# Mutating a nanobody against a Methylobacter cyclic nucleotide-binding protein

An aspartate on one of the target's helices stood out at this site, its side chain and backbone both engaged by the starting nanobody. The target was a cyclic nucleotide-binding protein from Methylobacter.

Target sequence: MTESKSPRLITIENTLQTNAQILDASHWGEDFSWEQLQAISYYFKPYAASKGTAIYKEGELGSSMGIIAKGAIGIYKNNKLISTLRVGRTFGEMSVIDAQPRSATARAEGETVFLSLDKAGMLTLADKHPALAFKIIWNISRGLSQRLRLTSAQLADFLESNVI

Starting nanobody: QVQLQESGGGLVQAGGSLRLSCAASGRTSGLLQMGWFRQAPGKEREFVTAISWIDGSTNYADSVKGRFTISRDNAKNTAYLQMNSLKPEDTAVYYCAGSRTLDPITESTVKYWGQGTQVTVSS

Nothing was measured at the bench; all structures and effects on binding were model predictions. Numbering ran sequentially along each chain, not by an antibody scheme.

The binder's CDR1 loop gathered around that aspartate, target D24, while CDR2 lay against target T18 and Q21. CDR3 stretched from this helix to a target strand bearing A69 and K70. Each round mutated the parent sequence, meaning the best binder design up to that point.

## Round 1: R27->E

Binder R27 formed a salt bridge with target D24, hydrogen-bonded to the backbone of target G29 and F32, and rested on target S33. With glutamate there, predicted affinity fell. The variant had no reliable pose, plausibly because the new acid repelled target D24 and could not donate the backbone hydrogen bonds.

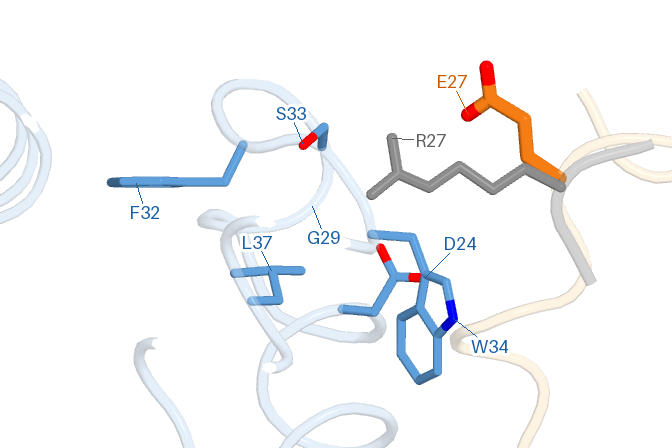
R27->E overlaid on the parent's pose near target D24, G29, F32 and S33, with the old side chain gray, the new one orange and target residues blue. Dashes in these pictures mark polar contacts in a single prediction; the text counts only contacts that most of the models share.

## Round 2: Q33->S, R100->K, T101->S, P104->T

Binder R100 hydrogen-bonded to the backbone of target D24 and A25, and binder T101 touched target V87; binder Q33 and P104 had no lasting contacts. Predicted affinity stayed about level, and the parent sequence was retained. Lysine still leaned on target A25 but lost the hydrogen bonds, while the serine at 101 kept touching target V87. Gains and losses may have cancelled.

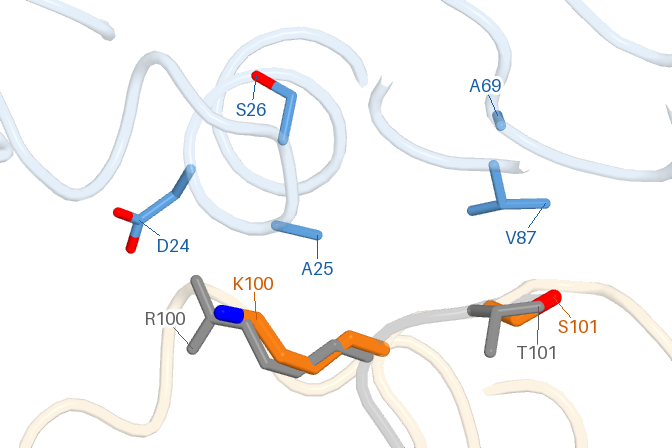
R100->K and T101->S beside target D24, A25 and V87.

## Round 3: D103->E

Binder D103 made a hydrogen bond to the backbone of target G71. The glutamate variant was expected to be a weaker binder, and it could not be placed with confidence. Since the charge was unchanged, the extra methylene probably carried the carboxylate past its partner.

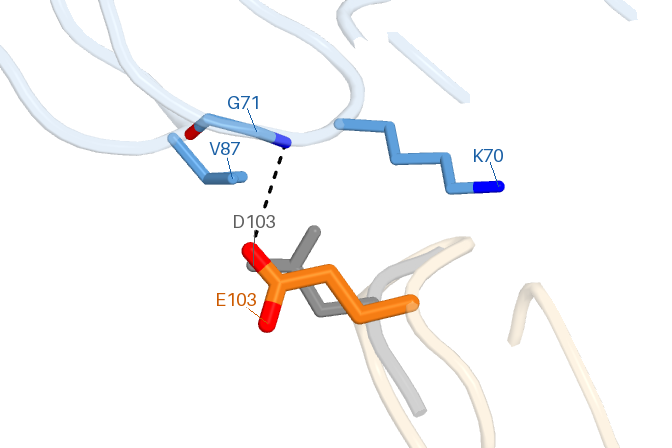
D103->E beside target K70, G71 and V87.

## Round 4: L102->Y

Binder L102 lay against target A69 and K70 and shared a main-chain hydrogen bond with that alanine. Tyrosine lowered predicted affinity. No dependable pose emerged, but the larger ring may have kept the two backbones from pairing.

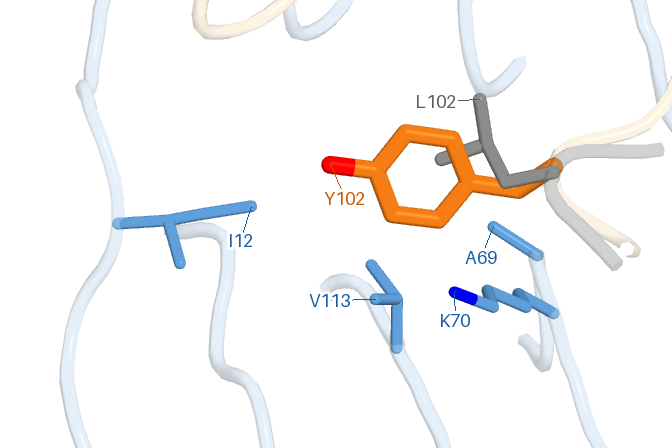
L102->Y among target I12, A69, K70 and V113.

## Round 5: G30->D, L31->D, L32->F, D103->E

The backbone of binder G30 hydrogen-bonded to target D24, binder L31 grazed target Q21, binder L32 covered target Q21 and A25, and binder D103 bonded to target G71. Predicted affinity dropped, and the pose became uncertain. New acids near target D24 were a plausible cause, though D103->E had already been unfavorable alone.

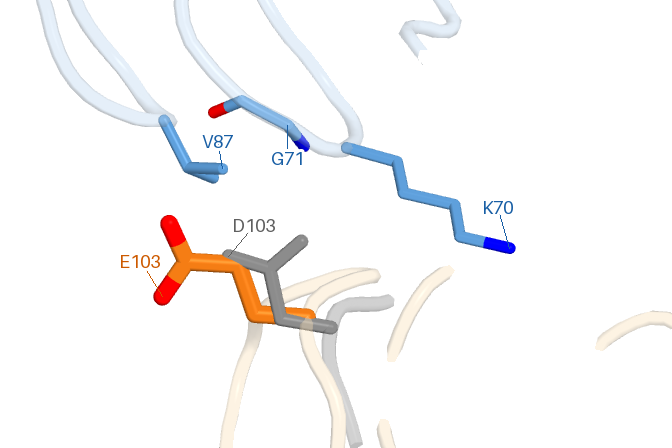
D103->E overlaid on the parent's pose near target K70, G71 and V87.

## Round 6: T101->S

Binder T101 sat against target V87. Serine raised predicted affinity, and this variant became the parent sequence. The contact with target V87 persisted, so losing the methyl group perhaps let CDR3 settle more comfortably. The gain suggested that the other round 2 mutations had together carried a cost.

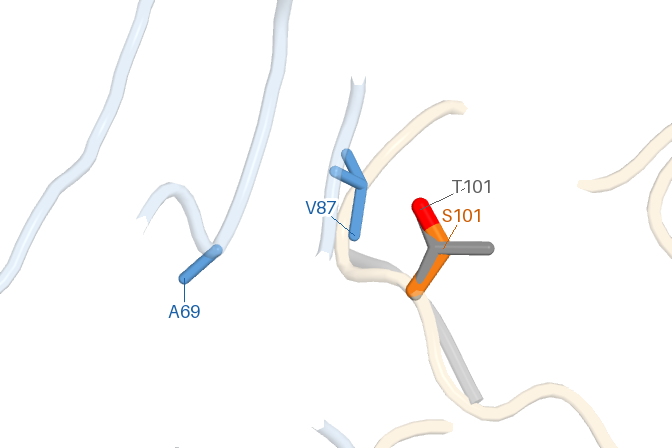
T101->S beside target A69 and V87.

## Round 7: I54->H, R100->L, L102->E, D103->L

Binder I54 rested on target T18 and Q21, and binder R100 held the backbone of target D24 and A25. Binder L102 and D103 together ran along target A69, K70 and G71. Predicted affinity fell steeply, leaving no trustworthy pose. The leucines could not make side-chain hydrogen bonds, and glutamate put a charge into a hydrophobic contact; any of these could have contributed.

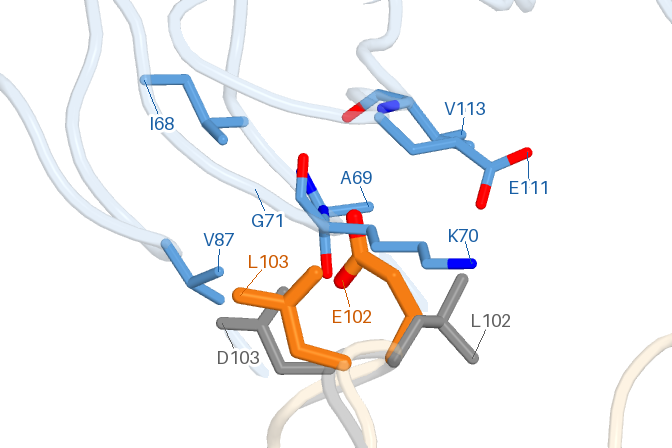
D103->L and L102->E overlaid on the parent's pose near target A69, K70 and G71.

## Round 8: D103->N

Binder D103 touched target K70 and hydrogen-bonded to the backbone of target G71. Asparagine left predicted affinity essentially unchanged, so the parent sequence stood. The amide kept the hydrogen bond but lost the contact with target K70. Set against round 3, this suggested that length mattered more here than charge.

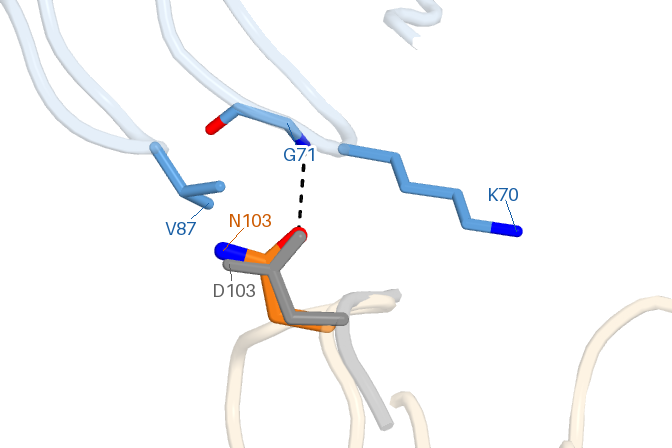
D103->N beside target K70, G71 and V87.

## Round 9: W53->R

Binder W53, in CDR2, only brushed target Q21. The arginine variant was expected to be a stronger binder and was carried forward. Arginine found no consistent partner on the target, so the contacts did not explain the gain.

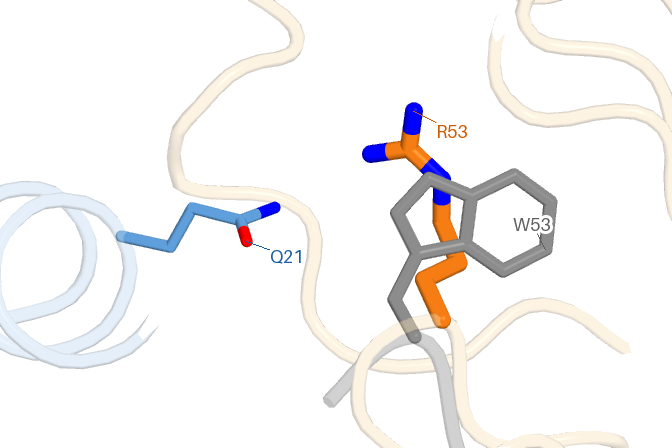
W53->R near target Q21.

## Round 10: L31->I, D103->N, V110->A, K111->D

Of these binder residues, only D103 consistently met the target, at K70 and G71. Predicted affinity rose, and all four mutations entered the parent sequence. Asparagine again bonded to target G71, and the unmutated binder L32 gained a contact with target I22. Its new neighbor isoleucine may have nudged CDR1, but no mutation could be credited individually.

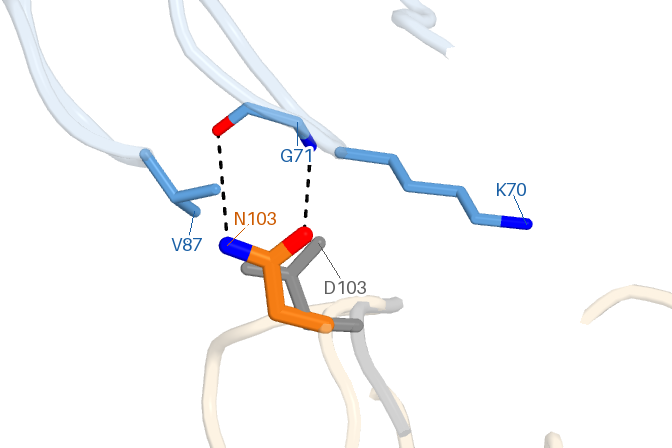
D103->N with target K70, G71 and V87.

## Round 11: I31->L, R100->K, S101->T, N103->D

Binder R100 now hydrogen-bonded to the backbone of target D24, A25 and S26. Binder S101 skimmed target A69 and V87, binder N103 bonded to target G71, and binder I31 had no stable contact. This combination was expected to be a much weaker binder, and its placement was unreliable. Lysine lacks arginine's broad array of hydrogen-bond donors, and the serine that may have offset it in round 2 was gone, although neither effect was isolated here.

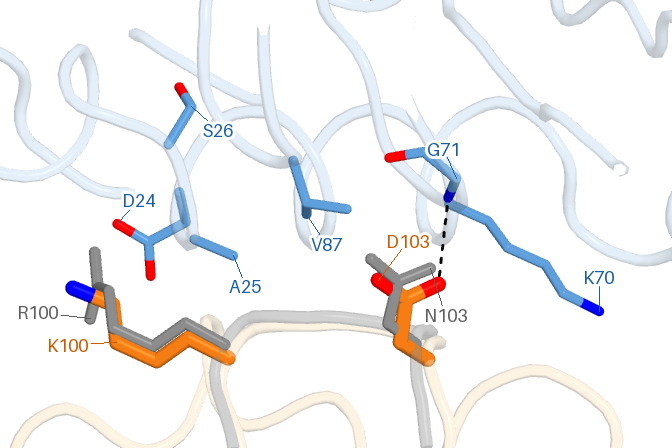
R100->K and N103->D with target D24, A25, S26, K70 and G71.

## Round 12: R27->I, S29->T, I54->T, L102->V

Binder R27 paired with target D24, while binder S29 hydrogen-bonded to the same aspartate and touched target W34. Binder I54 lay on target T18 and Q21, and binder L102 on target A69 and K70. A large fall in predicted affinity followed, with no credible pose. Losing the salt bridge probably hurt, and the new β-branched side chains may have fitted poorly.

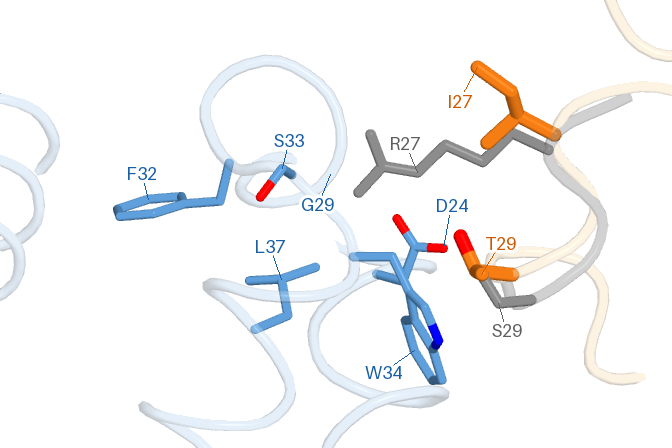
R27->I and S29->T overlaid on the parent's pose near target D24, F32, S33 and W34.

## Round 13: S29->F, G30->V, I54->N, R100->V

Binder S29, G30 and R100 all hydrogen-bonded to target D24, and binder I54 met target T18 and Q21. Predicted affinity dropped sharply. The model settled on no firm pose, perhaps because hydrophobic groups both removed hydrogen-bond donors and crowded the aspartate.

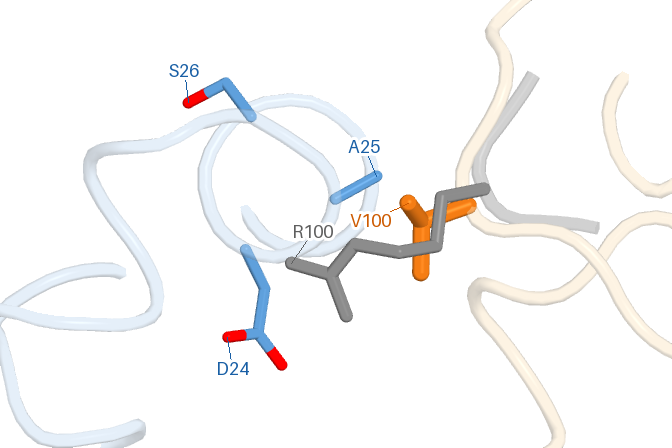
R100->V overlaid on the parent's pose near target D24, A25 and S26.

## Round 14: R100->E

Binder R100 lay on target A25 and bonded to the backbone from target D24 to S26. This single mutation was expected to make a far weaker binder. No convincing pose remained. Backbone carbonyls at the end of a helix suit a positive hydrogen-bond donor, so they and target D24 probably repelled glutamate.

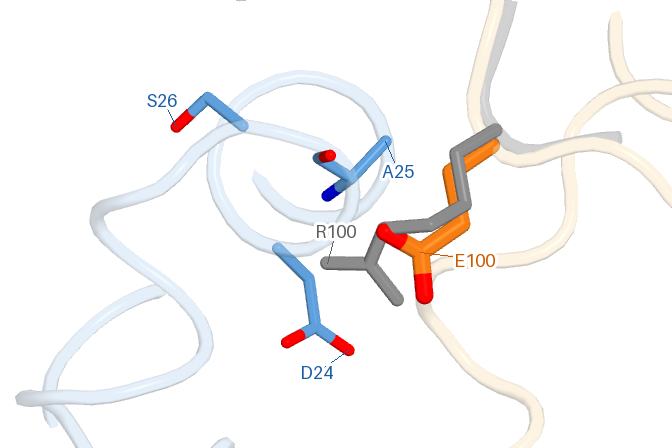
R100->E overlaid on the parent's pose near target D24, A25 and S26.

## Round 15: Q33->T, S52->N, S99->A, T109->N

These binder residues were spread across all three CDRs, and none was in regular contact with the target. Predicted affinity went up, and the variant became the parent sequence. The new residues also lacked lasting contacts, but binder S29 gained a backbone hydrogen bond to target Q21, while binder I54 stopped touching that glutamine. An indirect shift in the loops seemed likely, though it could not be traced to one mutation.

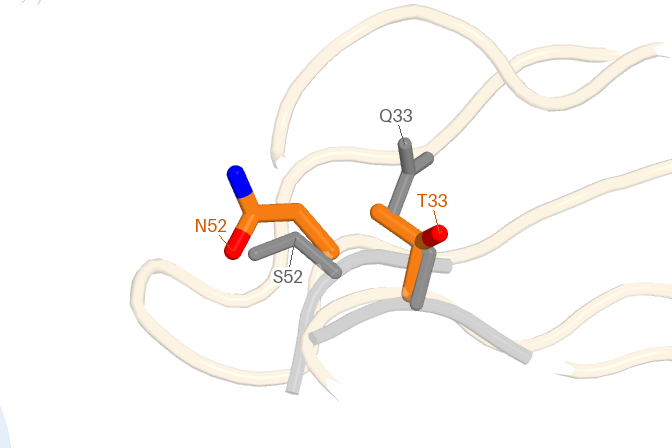
Q33->T and S52->N, with no target residue near enough to draw.

## Round 16: R27->F, S29->T, G30->H, R100->K

All four original binder residues engaged target D24, and binder S29 also reached target Q21 and W34. Predicted affinity fell far below that of the parent sequence. The pose was unresolved, but phenylalanine could not form the salt bridge, and histidine may have been too bulky for the glycine's place.

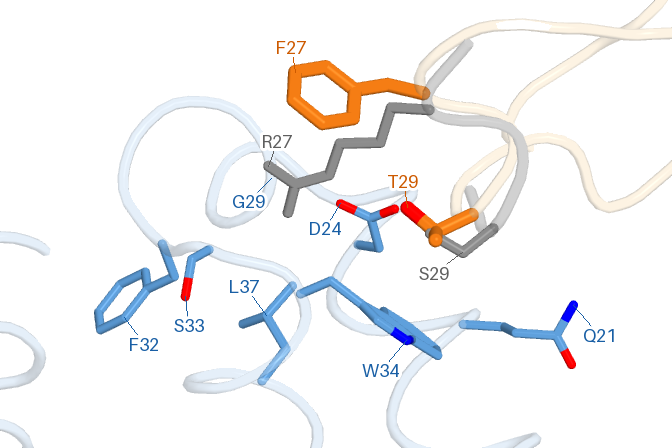
S29->T and R27->F overlaid on the parent's pose near target Q21, D24, F32 and W34.

## The final design

The best design came from round 15 and was expected to be a much stronger binder than the starting nanobody, with a confidently modelled interface. It carried L31->I, Q33->T, S52->N, W53->R, S99->A, T101->S, D103->N, T109->N, V110->A and K111->D.

Final sequence: QVQLQESGGGLVQAGGSLRLSCAASGRTSGILTMGWFRQAPGKEREFVTAINRIDGSTNYADSVKGRFTISRDNAKNTAYLQMNSLKPEDTAVYYCAGARSLNPITESNADYWGQGTQVTVSS

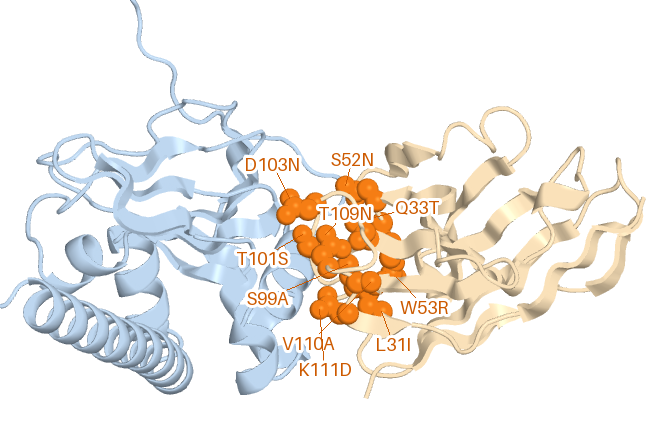
The whole final complex, with the target pale blue, the binder pale orange and side chains that differ from the start as orange spheres.

## What this target wanted from a binder

The predictions favored surrounding target D24 with hydrogen-bond donors: binder R27 for the salt bridge, binder R100 for the helix-end backbone, and the small binder residues S29 and G30 close by. Aliphatic binder L32 and I54 covered the same helix. Positions 29, 30, 32 and 54 were changed only in groups, so their individual needs remained less certain.

Along the target strand, the model preferred a compact CDR3, with serine at binder 101, leucine at 102 and a short polar residue, asparagine or aspartate, at 103. It disfavored acids at binder 27 and 100, tyrosine at 102 and the longer glutamate at 103. Predicted gains came from variants that preserved the main contacts while making conservative changes at the interface or mutating loop residues with little or no direct contact.